A surface that mixes hydrocarbon with charge poses a chemical problem: a binder must cover the nonpolar groups without depriving their polar neighbours of hydrogen bonds. The site considered here, on the hydrogenase maturation factor HypA from Chloroflexota, is such a surface, with isoleucines and leucines lying among glutamates on helix and strand.

The target sequence is: MHELAITRNILDIALNEAEKHGAKRITAIHLKVGALTSVVPECVEFYLEVLAKGTIAEGVRLETTIVPLTAHCHKCDLTFPVEDNCFLCPRCGGAASVVSGRELYIESLEVE

The starting design is an 85-residue minibinder: GAKRTIPIFYMFLEGLIVFPNGEIYPPPKAKLLKNEVIEEDEDRRVLLIEIEYESGRRERIRLRLRKVEIDGEEYLKPESVQILN

Predicted complex (target, then binder):
């Protein structure tokens, strides 16, 4: 997924939601970025600056938080953080499945 | 305009778009085969999602959403994602 396309979607959603709520300006976008995504927040911020010109989001701040990569071992019923791309359960050594870190989401907007 | 914060909880997951009301849209060139509520209580909704990609590959996802109330409005905040394949 290309950062330009992702940023366009983020901005379109932000503008539509702001308009629904009668906002006159979007001052910040709060974004949660999964550690396993290929999304670089600095790239999103750059494209957002370009795309937002002439909209109510012009000058918007991008506030990002990294969602950590975690996995769940069904055998041990254990959820653990994945370190160094090791998806093996620390208790039994079995393979675990990812339960966080692949998502990207817009948490909220700050508006005026 | 008064300053305020709007919770919107739009999620992008493997190209899926998950809306705050729980609606799911598949990525371009993919089909949404299943979007079922498999568990639900006062605090949580769990969806079973199945996607078929253009290649024919299928992916099953258990998506846990937490119910959050802000200013009398209910939103579905992403809590966890589990790939079941």
């Amino acid at each position: 997924m290309h950062e330009l396309a992702i940023t366009r979607n983020i901005l379109d959603i932000a503008l539509n939601e702001a308009e629904k709520h009668g906002a006159k300006r979007i001052t910040a976008i709060h974004l949660k970025v999964g550690a396993l995504t290929s999304v670089v927040p600095e790239c999103v911020e750059f494209y957002l600056e370009v795309l937002a010109k002439g909209t109510i989001a012009e000058g918007v701040r991008l506030e990002t938080t990294i969602v950590p990569l975690t996995a769940h071992c069904h055998k041990c019923d254990l959820t653990f953080p994945v370190e160094d791309n090791c998806f093996l359960c620390p208790r039994c050594g079995g393979a675990a499945s990812v339960v966080s870190g692949r998502e990207l989401y817009i948490e909220s907007l700050e508006v005026e | 305009g008064a300053k305020r914060t709007i919770p919107i909880f739009y999620m992008f997951l493997e190209g899926l778009i998950v809306f705050p009301n729980g609606e799911i849209y598949p990525p371009p060139k993919a089909k949404l085969l299943k979007n079922e509520v498999i568990e639900e209580d006062e605090d949580r909704r769990v969806l079973l999602i199945e996607i078929e990609y253009e290649s024919g590959r299928r992916e099953r996802i258990r998506l846990r959403l937490r119910k959050v109330e802000i200013d009398g409005e209910e939103y579905l905040k992403p809590e966890s994602v589990q790939i079941l394949n």

All structures and changes in binding described here are computed, not measured. Each step mutates the best design so far, called the reference, and is judged against it. Mutations are carried forward only when they produce a new reference.

In the first step, F12L with K77Y leaves the design a weaker binder in the prediction. These positions lie on the binder's second and eighth strands. Neither the start nor the mutant can be placed reliably on the target, so contacts offer no explanation, and the effects of the two mutations cannot be separated.

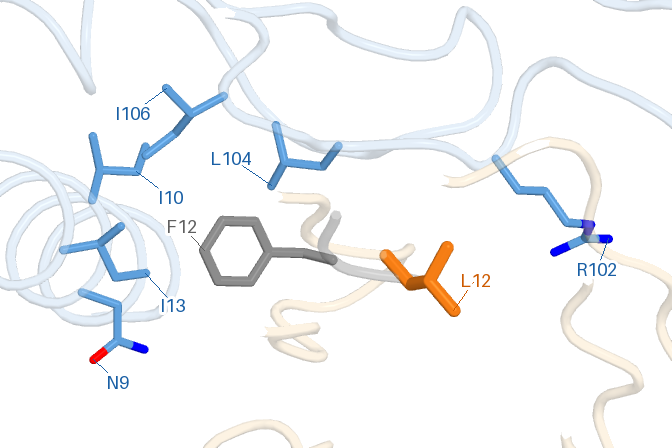
F12L is shown with the old side chain in gray, the new one in orange, and target residues, including Ile10, Ile13 and Leu104, in blue. In every panel, a dashed line is a polar contact in that particular model; the text goes by what most predictions agree on, which may be fewer bonds.

K77F, made alone, appears detrimental to predicted binding. It trades a flexible, charged side chain for an aromatic ring, but with the binding geometry still uncertain, the loss cannot be traced to any contact.

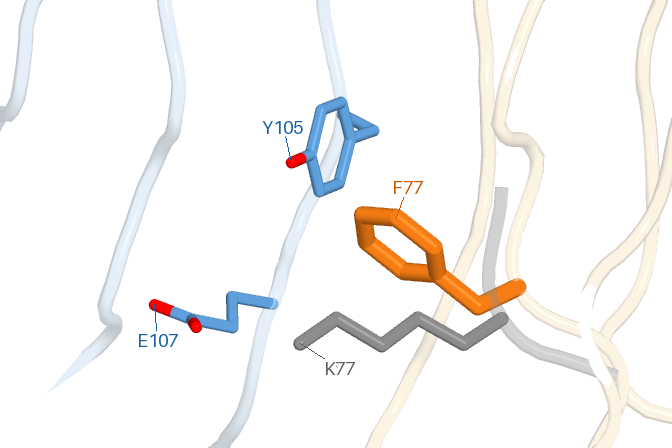
K77F is shown beside target Tyr105 and Glu107.

If F19D is tested, it is expected to come out far ahead of the reference. The binder now adopts a well-defined pose, although Asp19, on its third strand, makes no lasting contact with the target. The benefit is presumably indirect: replacing a hydrophobic ring with a carboxylate may disfavor a competing arrangement. This design becomes the reference.

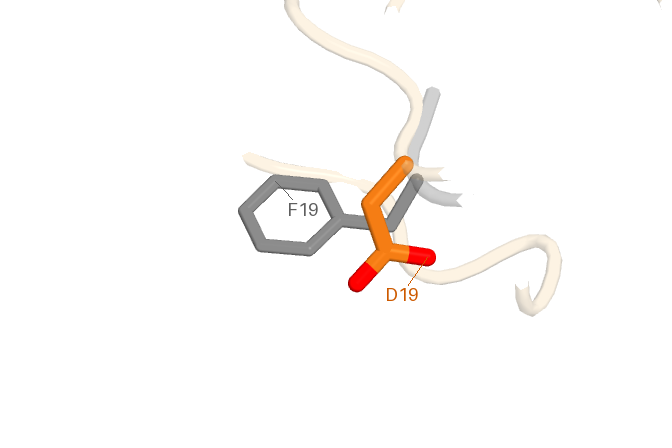
F19D is shown with no target residue near enough to draw.

F9R leaves the design a much weaker binder in the model. Phe9, on the binder's second strand, rests against target Glu107 and forms a backbone hydrogen bond with target Ile106. With arginine, no reliable pose remains. A positive charge might seem a natural partner for the glutamate, but the ring may be needed to hold this strand in place.

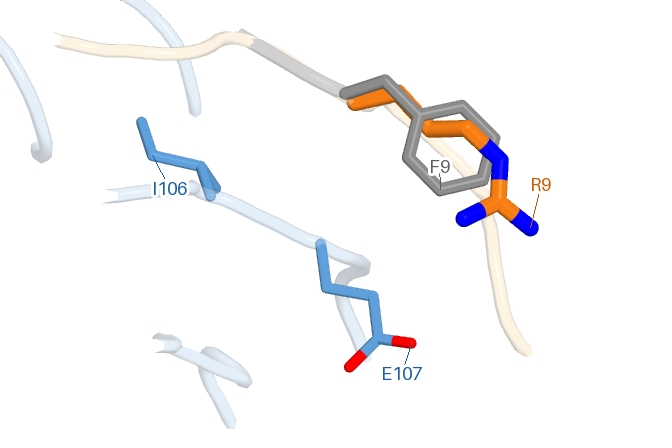
F9R is shown with target Ile106 and Glu107.

K77T appears inconsequential for modelled binding. Binder Lys77 only grazes target Tyr105 and Glu107, and threonine makes no persistent contact. Elsewhere, binder Phe9 gains a backbone hydrogen bond to target Glu107 and binder Pro78 meets target Tyr105, while binder Gln82 loses its hydrogen bond to target Ser97. The lysine seems dispensable here, but the reference stands.

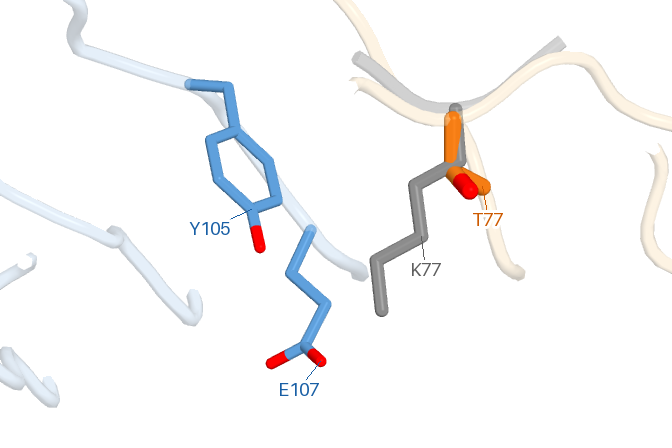
K77T is shown near target Tyr105 and Glu107.

If R4D and I8E are tested together, they are predicted to fall far behind the reference. Binder Arg4, on the first strand, engages target His21 and Val111, while binder Ile8, in the following loop, lies against target Glu17, Ile106 and Leu109. The mutant has no dependable pose. A carboxylate at position 8 would face both hydrocarbon and a like charge, a plausible penalty, although either mutation could be responsible.

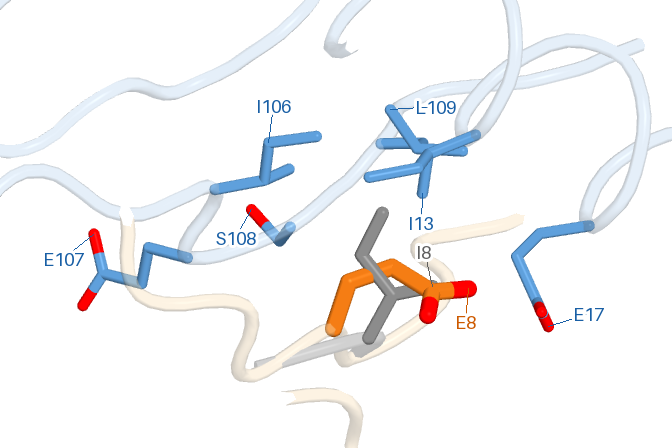
I8E is shown among target residues including Glu17, Ile106 and Leu109.

R4W leaves the design an equally good binder by computation. The arginine's hydrogen bond to the backbone of target His21 disappears, as does its packing there, and tryptophan lies against target Ala23, Val111 and Glu112. The backbone hydrogen bond to target Val111 survives, suggesting that main-chain pairing matters more here than the arginine's own contacts.

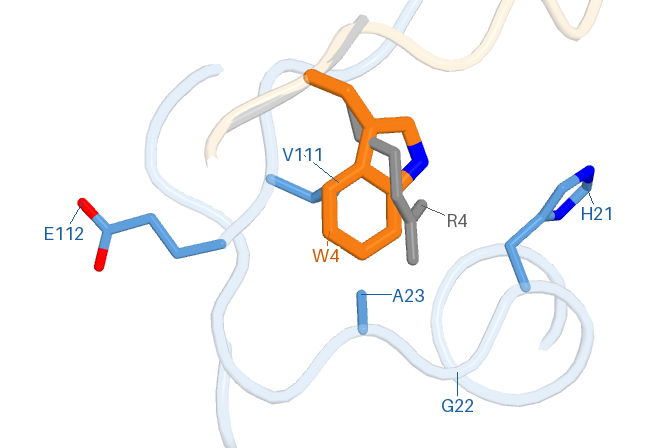
R4W is shown with target His21, Gly22, Ala23, Val111 and Glu112.

F12Y appears harmful to predicted binding. Binder Phe12 sits among target Ile6, Asn9, Ile10, Ile13, Leu104 and Ile106, a largely nonpolar patch spanning helix and strand. Tyrosine keeps the backbone hydrogen bond to target Leu104 but contacts only that residue and target Asn9. A hydroxyl group is costly to bury without a partner, and it probably displaces the ring from the isoleucines.

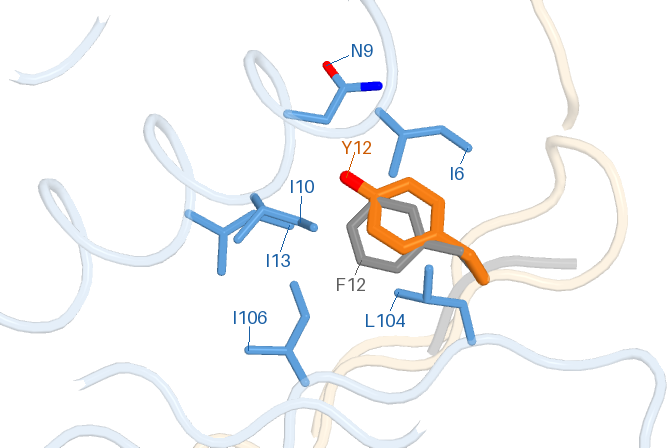
F12Y is shown among target Ile6, Asn9, Ile10, Ile13, Leu104 and Ile106.

If Y10I and I17F are tested together, they are expected to trail the reference by a wide margin. Binder Tyr10, on the second strand, covers target Ile13, Glu17 and Ile106 and hydrogen-bonds to the glutamate. Isoleucine retains only the Ile13 contact and the backbone bond to Ile106. On the binder's third strand, Ile17 brushes target Asn9, whereas phenylalanine finds no stable contact. Binder Phe12 also loses touch with target Ile10. Removal of the tyrosine is the likelier cause, but it is not isolated.

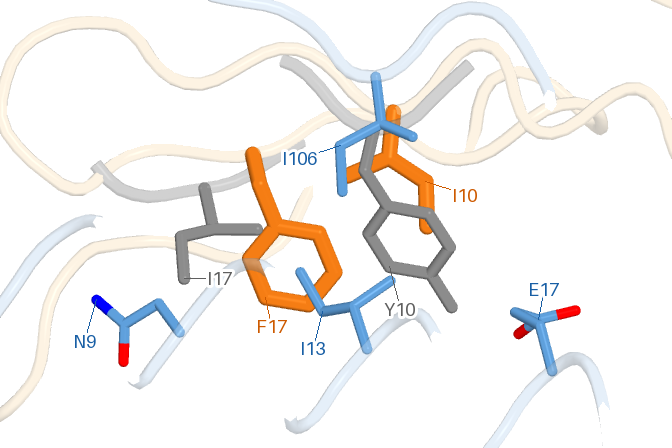
Y10I and I17F are shown with target Asn9, Ile13, Glu17 and Ile106.

T5Q leaves predicted binding about as strong as before. Thr5, on the binder's first strand, only skims target Ser108, Leu109 and Glu110. Glutamine reaches the serine and hydrogen-bonds to it. An exposed hydrogen bond often merely replaces one made with water, which may be why nothing is gained.

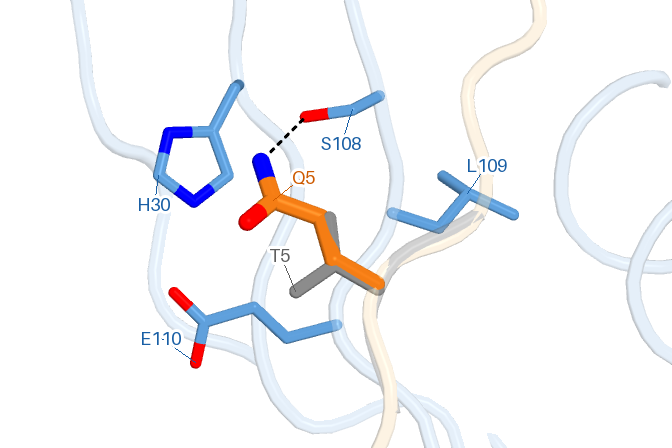
T5Q is shown near target His30, Ser108, Leu109 and Glu110.

I6V appears neutral for computed binding. At this first-strand position, valine preserves the isoleucine's packing against target His21 and Val111 and its backbone hydrogen bond to target Leu109. Both side chains are beta-branched and suit a strand, so the extra carbon seems to contribute little.

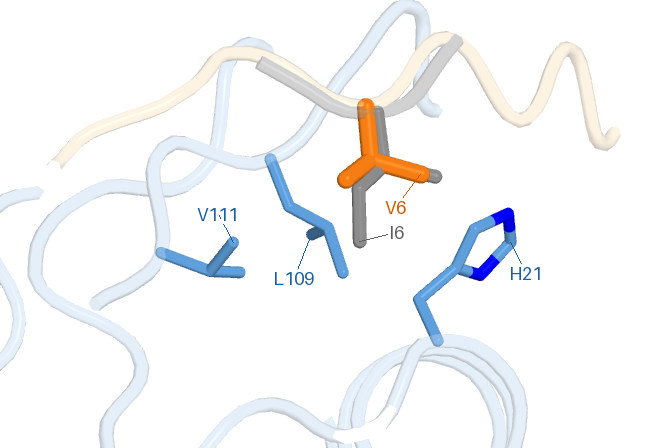
I6V is shown with target His21, Leu109 and Val111.

If A2R and R4Q are tested together, the model expects them to come out level with the reference. Binder position 2, in the amino-terminal loop, makes only glancing contact with target Val111 and Glu112 as either residue. Binder Gln4 gives up target His21 but keeps the packing and backbone bond with target Val111. As with R4W, the arginine's hold on the histidine looks expendable.

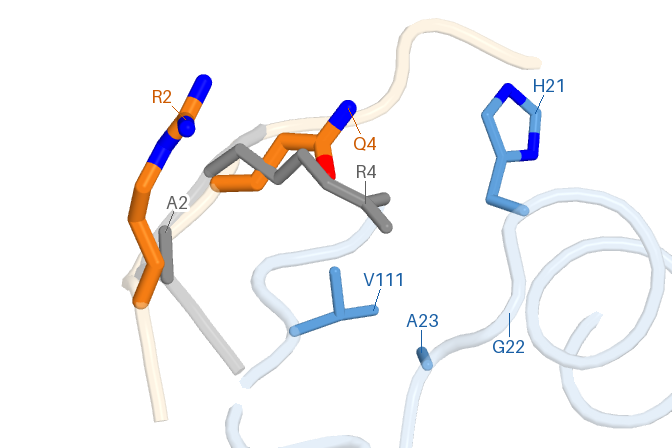
A2R and R4Q are shown with target His21, Gly22, Ala23 and Val111.

I8A leaves the design a much stronger binder in the prediction, and it becomes the reference, with F19D retained. Alanine gives up the isoleucine's contacts with target Glu17 and Leu109, but still touches target Ile106 and keeps the backbone bond to target Glu107. Binder Phe9 and Pro78 now lie against target Tyr105, and Phe9 adds a backbone bond to Glu107. Meanwhile, binder Leu13 and Gln82 release target Arg102 and Ser97, respectively.

A reasonable inference is that a small, uncharged side chain relieves crowding and lets the strands settle together, which also fits the result for the pair containing I8E. The added backbone bond and the Pro78 contact cannot alone explain the gain, since both also arise with K77T and F12Y.

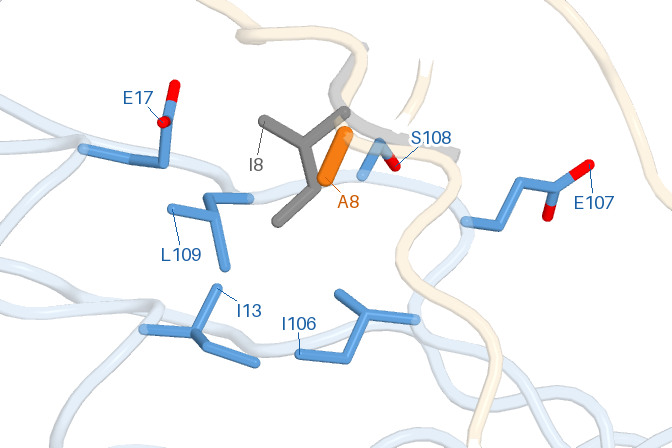
I8A is shown among target residues including Glu17, Ile106, Glu107 and Leu109.

M11Q appears detrimental to modelled binding. Met11, on the binder's second strand, leans on target Tyr105, and glutamine does the same. The contacts therefore do not distinguish them, but a nonpolar thioether probably suits the aromatic ring better than an amide that must shed water.

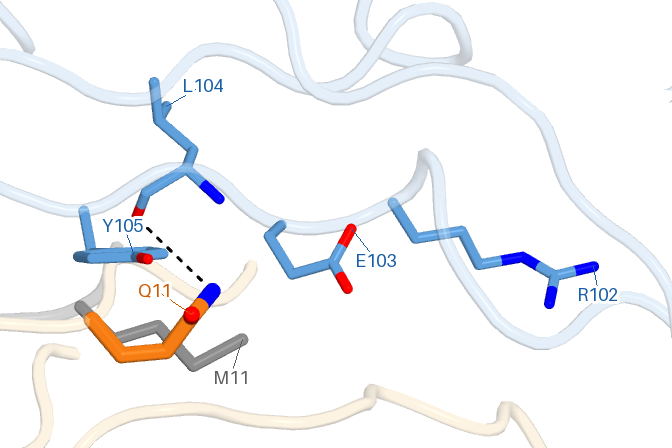
M11Q is shown with target Arg102, Glu103, Leu104 and Tyr105.

If V37I is tested, it is predicted to match the reference. Neither side chain makes sustained contact with the target from the binder's fifth strand, so this conservative exchange has little apparent means of affecting the interface.

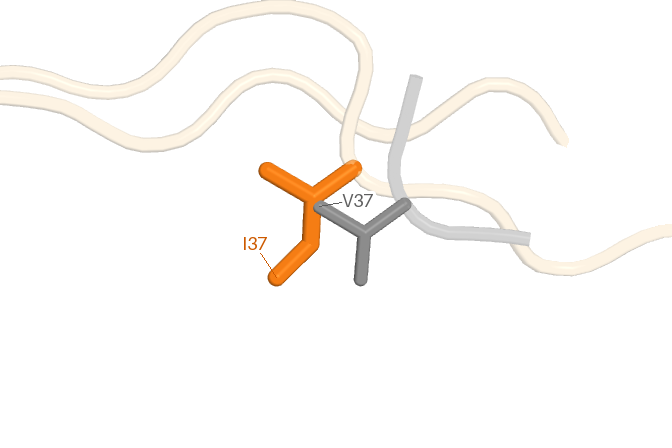
V37I is shown with no target residue within drawing range.

I24V leaves the design an equally good binder in the model. This fourth-strand position has no regular partner on the target before or after the mutation, and the binder seems to tolerate the smaller side chain.

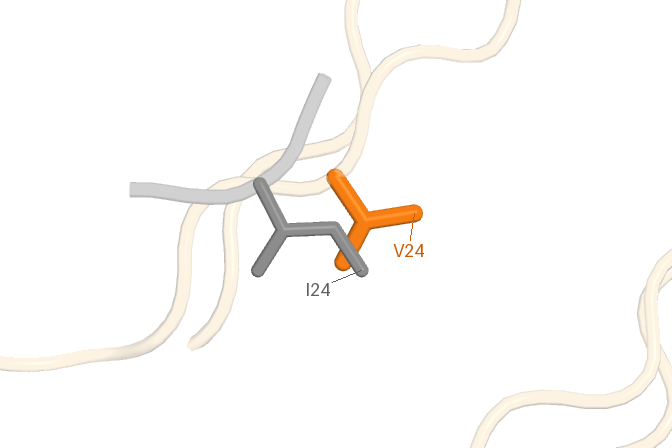
I24V is shown without target residues, none being close enough.

P7V appears unfavorable for predicted binding. Both proline and valine, on the binder's first strand, make only marginal contact with target Glu107 and Ser108, so contacts do not account for the loss. Proline restricts backbone rotation and may preshape the chain where it enters the loop.

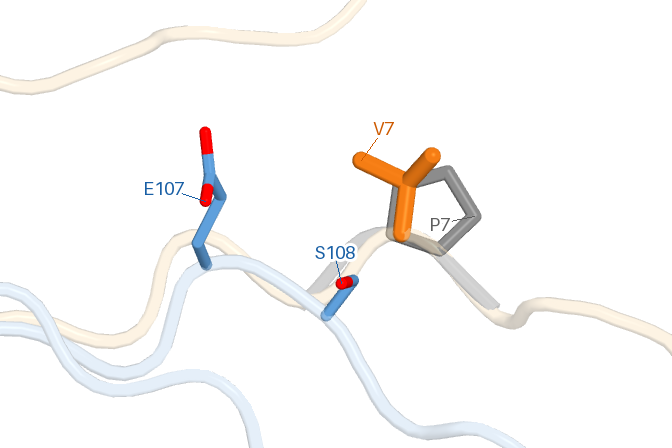
P7V is shown beside target Glu107 and Ser108.

If P27L and E59R are tested together, they are expected to come out ahead of the reference, and both are kept. Binder Pro27, in a loop, has no stable target contact, and leucine just reaches target Asn9. Binder position 59, on the seventh strand, stays out of steady contact. So small a change at the interface explains little. Altered loop flexibility or a more positive charge facing an acidic target might help, but neither mutation can be credited alone.

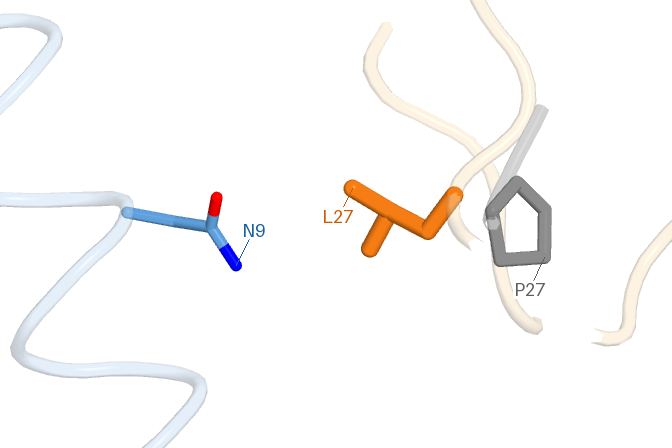
P27L is shown near target Asn9.

The best design overall carries I8A, F19D, P27L and E59R. It has a confidently modelled interface and is predicted to bind far better than the start.

Its sequence is: GAKRTIPAFYMFLEGLIVDPNGEIYPLPKAKLLKNEVIEEDEDRRVLLIEIEYESGRRRRIRLRLRKVEIDGEEYLKPESVQILN

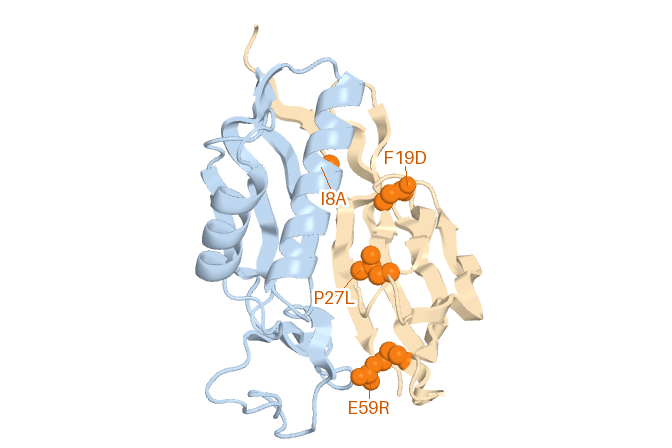
The whole final complex is shown with the target in pale blue, the binder in pale orange, and side chains that differ from the start as orange spheres.

The predictions favor a binder that pairs its backbone with the target strand running from Leu104 to Val111, using binder positions 4, 6, 8, 9, 10 and 12. Side chains then cover the surface on either side. Toward the target helix, the favored residues are a phenylalanine at binder position 12, among target Ile10, Ile13, Leu104 and Ile106, and probably a tyrosine at binder position 10, which both covers hydrocarbon and hydrogen-bonds to target Glu17. Against target Tyr105, they are an aromatic ring at binder position 9 and a nonpolar side chain such as methionine at 11. The binder also fares better with a small alanine at 8, proline at 7 and, outside the contact surface, aspartate in place of phenylalanine at 19.

Binder positions 4, 5 and 6 tolerate some variation, and the eighth strand adds contacts with target Val99, Arg102 and Tyr105 whose importance is untested. The predictions argue against adding polarity or charge at binder positions 9, 11 and 12, against bulk at 8 and, less certainly, against acidic residues at 4 or 8. Where the backbones pair, a side chain that fits appears to be worth more than one that simply touches more of the target.